# A minibinder against an actinomycete Fe2+/Zn2+ uptake regulation protein

The target was an Fe2+/Zn2+ uptake regulation protein from Actinomycetes. The site lay in its N-terminal region, across several helices and adjoining loops. All structures here were modeled, so every effect on binding is a prediction rather than a measurement.

Target sequence: MSSTDHTAALRGAGLRVTAPRLATLAVVEAHPHSDAESIARSVRESLGTVSRQAVYDVLNALSDAELLRRVSVGGRSMQYELHRHDNHHHLVCRECGRLEDVPCAVGEAPCLTPHDDHGFDVEIADVVYRGLCSDCRAASAVSPAGHTAPATT

Starting binder, 70 residues: GPSFNIDIKPNPKYYPIYKIILEGLQDARDDGDDDGDDDDDDDDADEQNDRIIEALQPIIEAFERAQSSG

Co-folded model of the target and the binder:
Amino acid sequence: MSSTDHTAALRGAGLRVTAPRLATLAVVEAHPHSDAESIARSVRESLGTVSRQAVYDVLNALSDAELLRRVSVGGRSMQYELHRHDNHHHLVCRECGRLEDVPCAVGEAPCLTPHDDHGFDVEIADVVYRGLCSDCRAASAVSPAGHTAPATT
Amino acid sequence: GPSFNIDIKPNPKYYPIYKIILEGLQDARDDGDDDGDDDDDDDDADEQNDRIIEALQPIIEAFERAQSSG
């Protein structure tokens, strides 16, 4: 997606095109799964005079407009990604919190339907796969002193 | 006038961000009919966008000149 897609996305959502909104979208595109404080730091460093609160207000507005998606898995702080409307899911490392996008294995939303839907028109199923990322797996294979030695039973 | 101040300190780390902002603001300006503005919003916001475009253009050009030299 190019930078012009952000302008079209803002207009399609009925939002005025502003530099803080474009910067926020650009930062999230470049650094998906960042938290609000990290995003605000990058936006403010790029634009200079934008307040932290203004960036938080932008994050809320863009999320409400479904241009950003909030991701909070495993009790970690809220993270943000571009909302692709593609029913993608997430892998999360239980050790370091690394979060990665994965395409839906089924390819359509909702990819899973609860047996009892309680009368909901179910539109999306969010799947979280939990495990260890490659870096944490490599660190565990080195057998750091005492704590991660795999038991052999 | 608007009460915002634009104070972009050029940082090569944010060159891709500057490009996205500039192109997006330019697209919005070109796409909106001159922005003859009659929507409610913010004559201030349109003026802010123009001032940011003006601030970013020389920054981007300087970075692009440096990149093409190196």
């Amino acid at each position: 997606m190019s930078s012009t897609d952000h302008t079209a996305a803002l207009r399609g959502a009925g939002l005025r095109v502003t530099a803080p909104r474009l910067a926020t979208l650009a930062v999230v595109e470049a650094h998906p799964h960042s938290d609000a404080e990290s995003i605000a730091r990058s936006v403010r460093e790029s634009l200079g005079t934008v307040s932290r609160q203004a960036v938080y207000d932008v994050l809320n507005a863009l999320s409400d407009a479904e241009l950003l998606r909030r991701v909070s898995v495993g009790g970690r702080s809220m993270q943000y990604e571009l909302h692709r409307h593609d029913n993608h899911h997430h892998l999360v490392c239980r050790e370091c919190g690394r979060l990665e996008d994965v395409p839906c294995a089924v390819g359509e939303a909702p990819c899973l339907t609860p047996h009892d839907d309680h009368g909901f028109d179910v539109e999306i199923a969010d799947v979280v796969y939990r495990g260890l990322c490659s870096d944490c797996r490599a660190a565990s294979a080195v057998s750091p002193a005492g704590h991660t030695a795999p038991a052999t039973t | 006038g608007p009460s915002f101040n634009i104070d972009i300190k050029p940082n090569p780390k944010y060159y891709p961000i500057y490009k996205i902002i500039l192109e997006g603001l330019q697209d919005a300006r070109d796409d909106g009919d001159d922005d003859g503005d009659d929507d409610d919003d913010d004559d201030d916001a349109d003026e802010q966008n123009d001032r940011i475009i003006e601030a970013l253009q020389p920054i981007i050009e300087a970075f692009e000149r440096a990149q093409s030299s190196g």

Each mutant was made from, and compared with, the current lead, initially the starting binder. Mutated positions always belong to the binder.

## The N-terminal loop and helix 1

The first mutant was p.Asp7Asn + p.Asp31Ala. Asp7 had grazed target Leu47, Gly48 and Thr49, while Asp31 formed a salt bridge with target Arg11. The mutant was level with the current lead by the score and was not retained. Asn7 stayed peripheral, Ala31 only brushed Arg11, and binder Ala28 lost its backbone hydrogen bond to that arginine. These Arg11 interactions appeared dispensable.

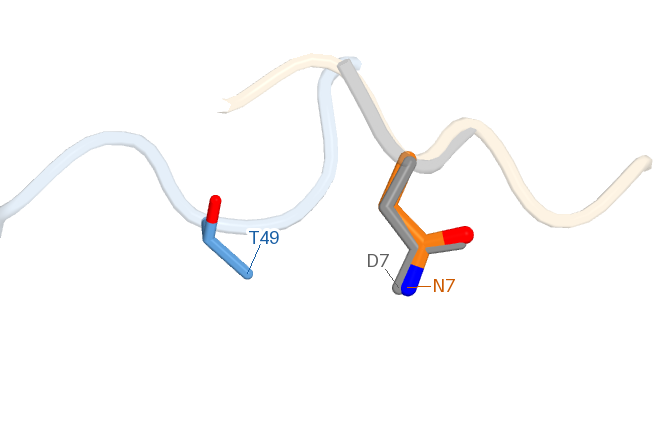
The p.Asp7Asn site beside target Thr49, with the old side chain gray, the new one orange and target residues blue. Here and below, any dashes link polar atoms that lie close in one sampled model; the text counts only contacts that most of the models share.

In p.Ile8Thr + p.Ile17Leu, the original isoleucines had rested against target Leu47 and target Ala23, Ala26 and Val27, respectively. This mutant was inferior by the score. Thr8 made no stable contact, Leu17 kept only Ala23, and the Ala28 hydrogen bond disappeared. New contacts from binder Ser3 and Phe4 apparently did not offset the lost hydrophobic packing.

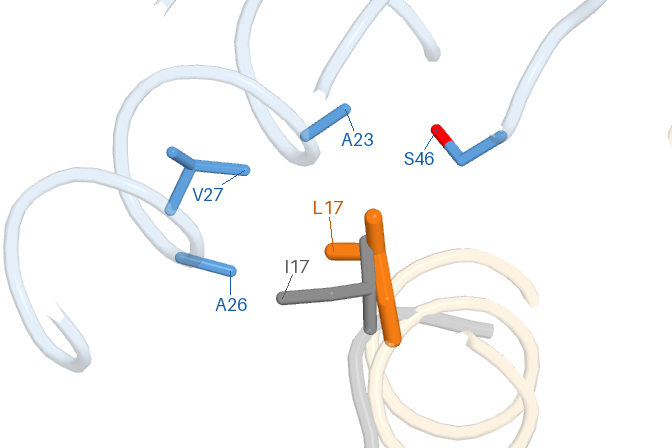
The p.Ile17Leu site with target Ala23, Ala26, Val27 and Ser46.

Next, p.Tyr18Trp + p.Ala28Arg changed a tyrosine lying against target Ser46 and an alanine touching target Val17 and Arg11. By the score, it was far inferior. Trp18 hydrogen-bonded to the Ser46 backbone and Arg28 added packing with Arg11, but binder Tyr14 and Ile17 lost target Ser42 and Val27, respectively. The added bulk may have shifted the binder, and adjacent arginines may have repelled each other.

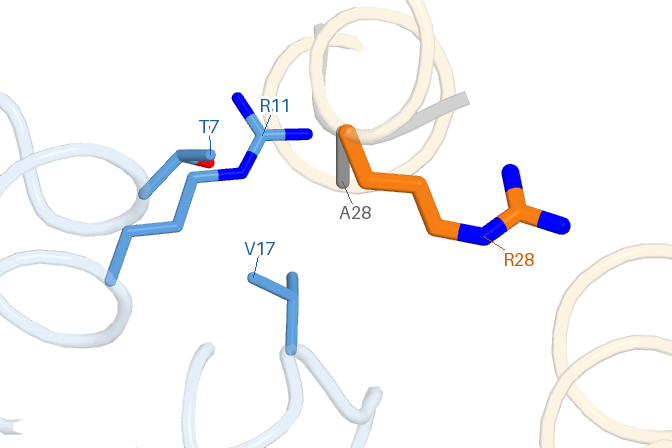
The p.Ala28Arg site with target Thr7, Arg11 and Val17.

The mutant p.Tyr18Ile + p.Leu25Phe altered the same tyrosine and a leucine nestled among target Val17, Thr18, Ala19 and Leu22. It too proved far inferior, and no reliable binding mode emerged. Phenylalanine may have been too large for that hollow, although the tyrosine's removal could also have contributed.

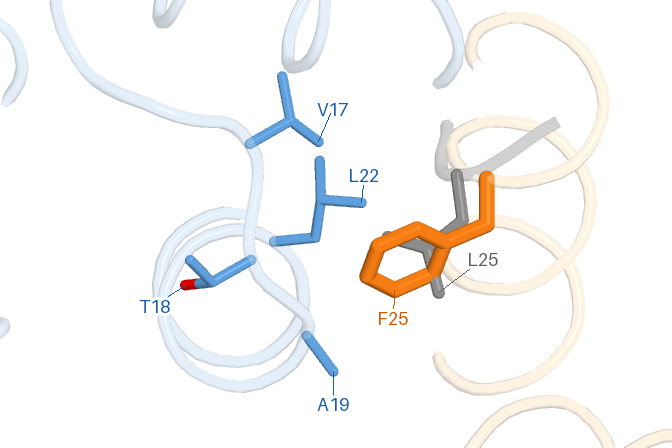
The p.Leu25Phe site with target Val17, Thr18, Ala19 and Leu22.

## The loops and helix 2

In p.Asn5Pro + p.Asp40Glu, Asn5 had made a backbone hydrogen bond to target Thr49, and Asp40 had no lasting contact. The mutant was superior by the score and became the current lead. Pro5 kept the bond and also leaned against Thr49, while Glu40 remained free. Proline may have stiffened the loop favorably, but neither mutation was tested alone.

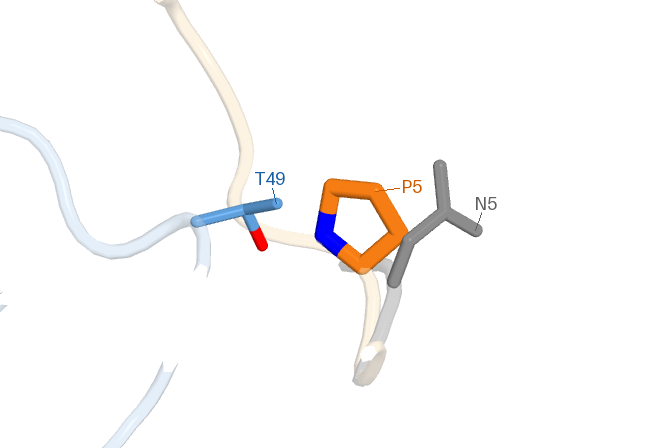
The p.Asn5Pro site beside target Thr49.

The pair p.Asp7Asn + p.Gly36Glu replaced an aspartate skimming target Gly48 and Thr49 and a glycine with no regular partner. The score was essentially unchanged, and the current lead stood. Asn7 made only glancing contacts and Glu36 no persistent ones, as expected for positions outside the core.

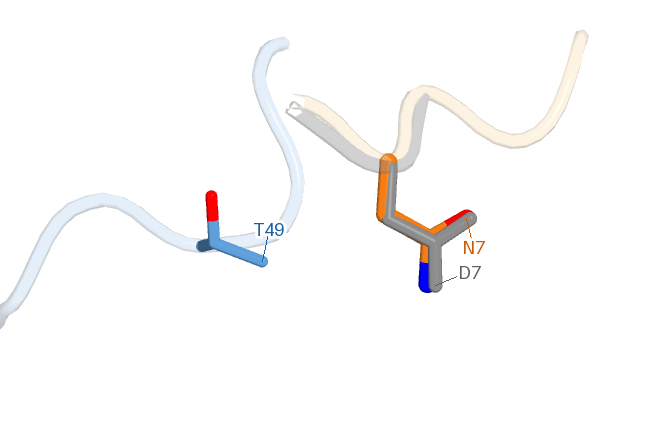
The p.Asp7Asn site near target Thr49.

In helix 2, p.Asp46Ser + p.Asn49Leu removed an aspartate salt-bridged to target Arg16 and an asparagine hydrogen-bonded to the target Val17 backbone. The result was far inferior by the score, and the binder could not be placed with confidence. Leucine's side chain cannot form hydrogen bonds, which offered one explanation, but this mutant did not separate the two losses.

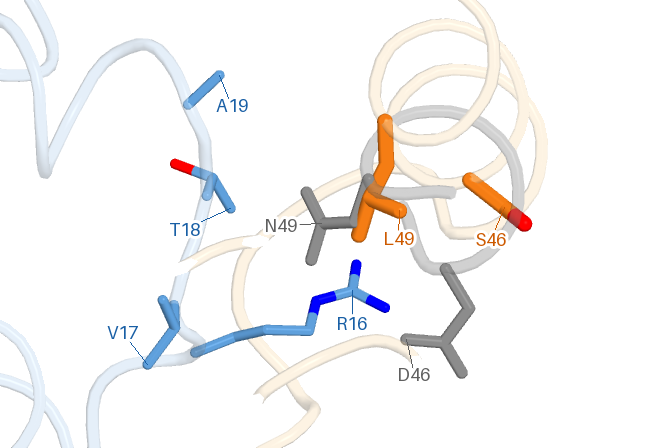
The p.Asp46Ser and p.Asn49Leu sites with target Arg16, Val17, Thr18 and Ala19.

The mutant p.Pro5Asn + p.Ile8Met reverted the proline beside target Thr49 and replaced the isoleucine against target Leu47. It scored as far inferior. Asn5 touched Thr49 without the hydrogen bond, Met8 lay against target Glu45 instead of Leu47, and binder Tyr14 lost target Ser42. The starting binder had made that bond with Asn5, so methionine plausibly displaced the loop.

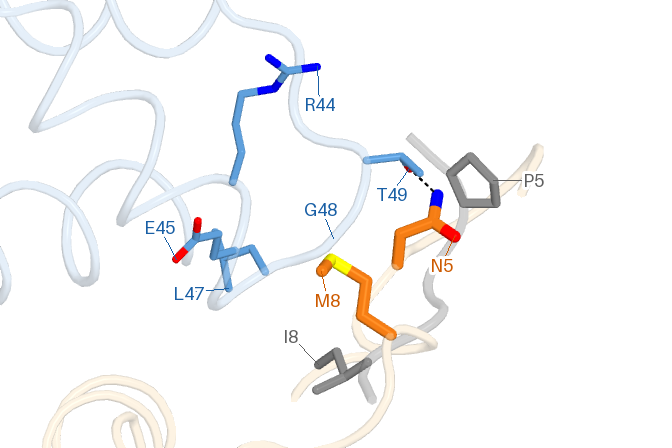
The p.Pro5Asn and p.Ile8Met sites near target Glu45, Leu47 and Thr49, with the old binder laid onto the new pose.

## Both helices and their neighboring loops

In p.Gly24Phe + p.Leu25Phe, Gly24 had formed a backbone hydrogen bond with target Thr7, and Leu25 had contacted target Thr18, Ala19 and Leu22. The score marked this mutant as far inferior, and its placement was uncertain. Two aromatic rings probably crowded a face where helix 1 closely approached the target.

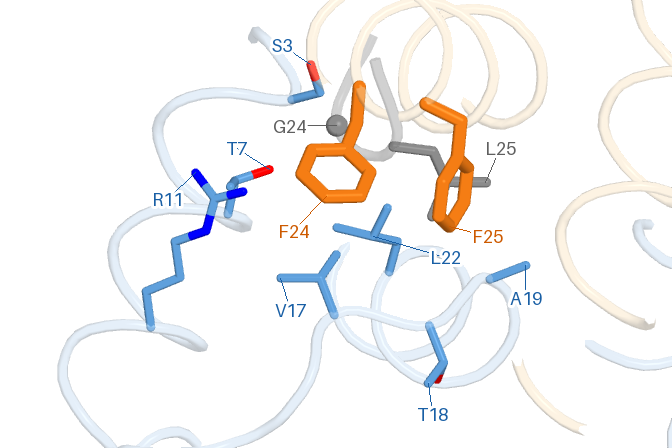
The p.Gly24Phe and p.Leu25Phe sites with target Thr7, Val17, Thr18, Ala19 and Leu22.

The combination p.Asp7Asn + p.Asp46Ala changed the aspartate bordering target Gly48 and Thr49 and the one paired with target Arg16. It was comparable to the current lead, which was kept. Asn7 remained marginal, Ala46 lost contact, and binder Asp27 settled against target Thr7. This salt bridge therefore seemed expendable, pointing to Asn49 as the likelier cause of the earlier helix 2 result.

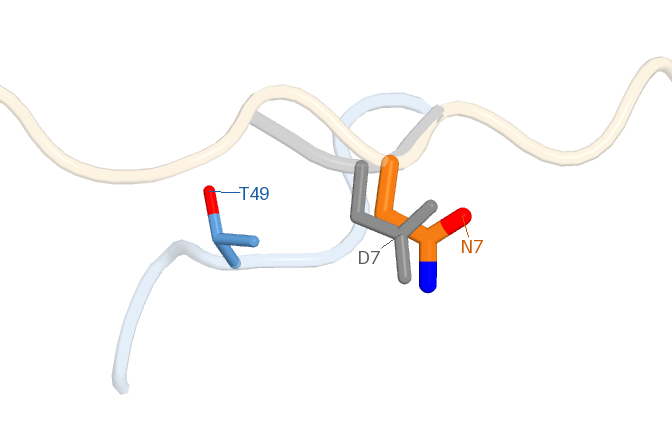
The p.Asp7Asn site next to target Thr49.

With p.Ile17Phe + p.Gly24Val, larger residues replaced the isoleucine on target Ala23, Ala26 and Val27 and the glycine at target Thr7. This mutant was far inferior by the score and yielded no dependable complex. Either side chain could have pushed helix 1 away from the target.

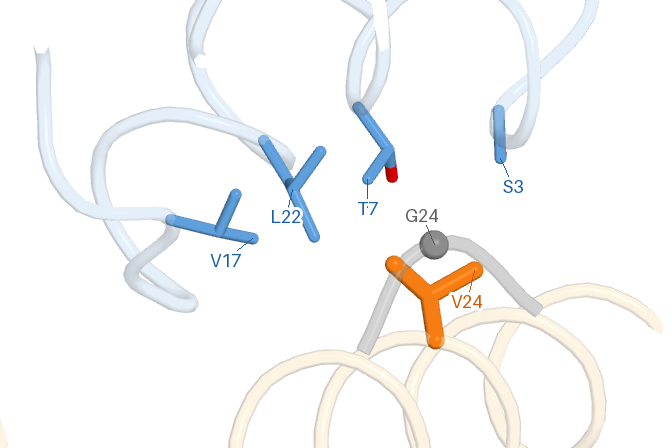
The p.Gly24Val site with target Ser3, Thr7, Val17 and Leu22.

In p.Tyr14Glu + p.Asn49Leu, Tyr14 had covered target Ser42, Glu45 and Ser46 and hydrogen-bonded to Glu45, while Asn49 bonded to the target Val17 backbone. The outcome was again far inferior, with the binding mode unresolved. Besides the missing asparagine, exchanging an aromatic ring for a negative charge near Glu45 was probably unfavorable.

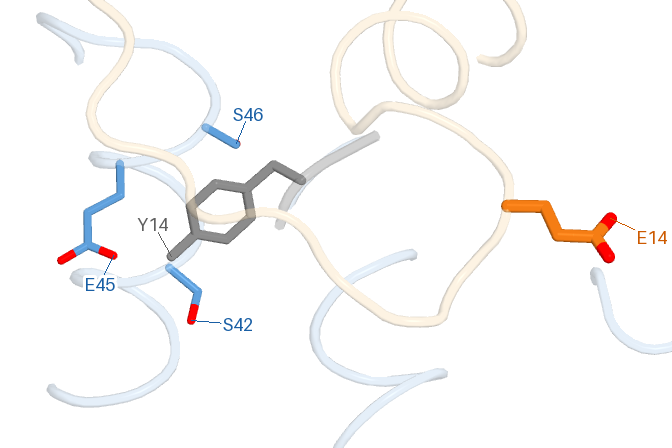
The p.Tyr14Glu site with target Ser42, Glu45 and Ser46, with the mutant laid onto the earlier design's pose.

The mutant p.Ile8Val + p.Asp33Ile changed residues resting on target Leu47 and Arg11, respectively. By the score, it was far inferior to the current lead. Ile33 still met Arg11, but Val8 merely grazed target Ser46, and binder Tyr14 lost target Ser42. As with threonine and methionine at position 8, the Leu47 contact vanished, suggesting a specific fit for isoleucine.

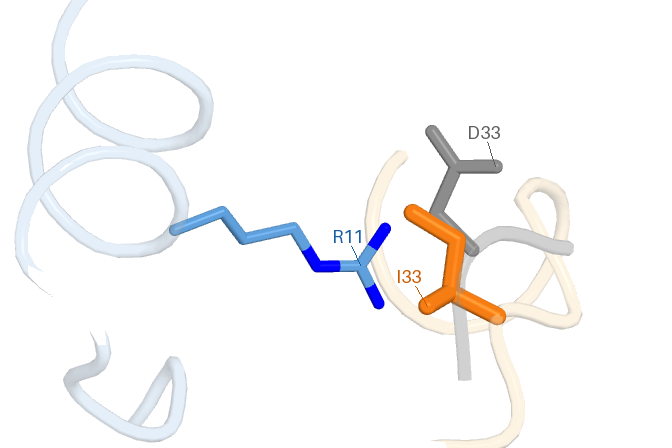
The p.Asp33Ile site beside target Arg11.

In p.Ile17Phe + p.Asn49Met, the old residues had engaged target Ala23, Ala26 and Val27 and the target Val17 backbone, respectively. This mutant was also far inferior by the score. Phe17 traded Ala23 for target Ala30, and Met49 touched Val17 only lightly. Both the shifted packing and the missing hydrogen bond may have mattered.

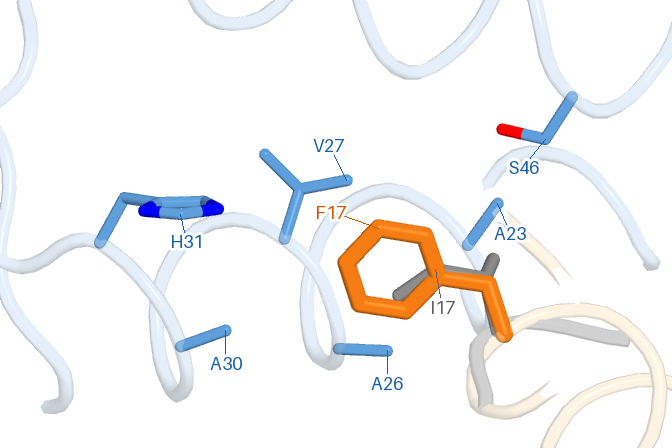
The p.Ile17Phe site with target Ala23, Ala26, Val27 and Ala30.

## Around target Thr7, Arg16 and Thr49

In p.Asp27Glu + p.Ala45Val, Asp27 had only brushed target Thr7, and Ala45 had no consistent partner. The mutant was superior by the score and became the current lead. Glu27 lay against Thr7, despite nearing the like charge of target Asp5, and Val45 met target Arg16. Both larger side chains plausibly extended the interface, although their contributions were not separated.

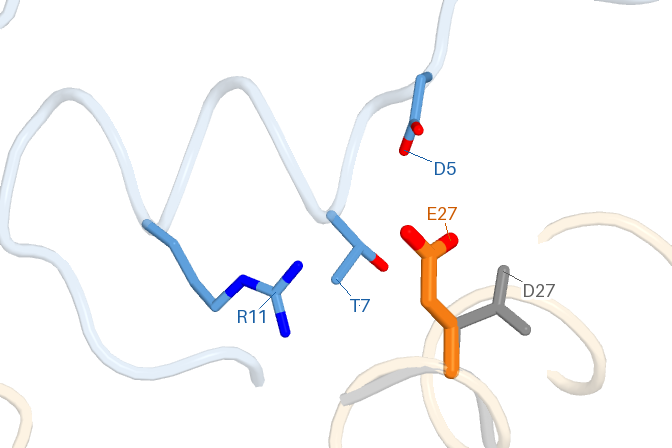
The p.Asp27Glu site with target Asp5, Thr7 and Arg11.

The mutant p.Asp7Asn + p.Asp46Glu altered the aspartate grazing target Leu47, Gly48 and Thr49 and the Asp46 salt bridge to target Arg16. It was on a par with the current lead and was not adopted. Asn7 kept the faint contacts, while Glu46 made no stable one. Binder Asp42, also paired with Arg16 in the current lead, may have made this bridge redundant.

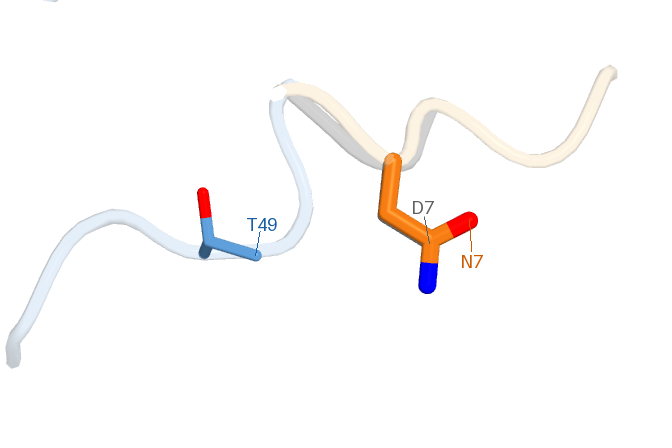
The p.Asp7Asn site alongside target Thr49.

## What the predictions favor

The best design carried p.Asn5Pro + p.Asp27Glu + p.Asp40Glu + p.Ala45Val. It was superior to the starting binder by the score, and its interface was confidently predicted.

Final sequence: GPSFPIDIKPNPKYYPIYKIILEGLQEARDDGDDDGDDDEDDDDVDEQNDRIIEALQPIIEAFERAQSSG

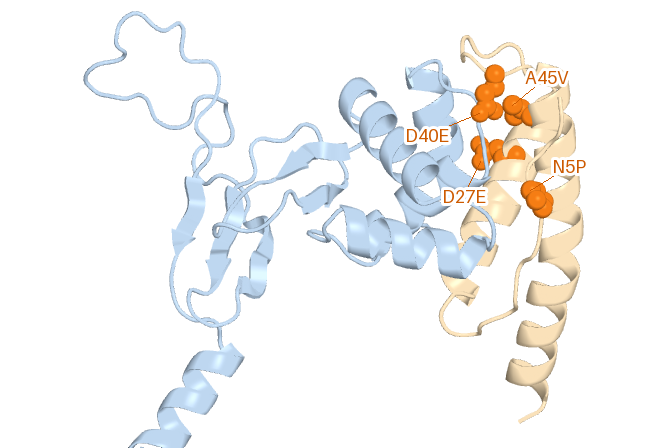
The whole final complex, with the target pale blue, the binder pale orange and side chains differing from the start as orange spheres.

The predictions favored a closely fitted aliphatic face on helix 1: Ile17 against target Ala23, Ala26 and Val27, Leu25 against target Thr18, Ala19 and Leu22, and no side chain at Gly24. Binder Ile20, Ile21 and Ile52 added packing but were untested. Flanking this core, they favored Ile8 on target Leu47, Tyr14 and Tyr18 along the target helix bearing Ser46, and polar Asn49 at the target Val17 backbone. These assignments were inferences from paired mutations.

At the rim, Pro5, Glu27 and Val45 accompanied the predicted gains, while binder Asp7, Asp31 and Asp46 tolerated substitution. The models argued against added bulk at binder positions 17, 18, 24, 25 and 28, a negative charge at 14, hydrophobic replacements for Asn49, and any loss of the contact between Ile8 and target Leu47.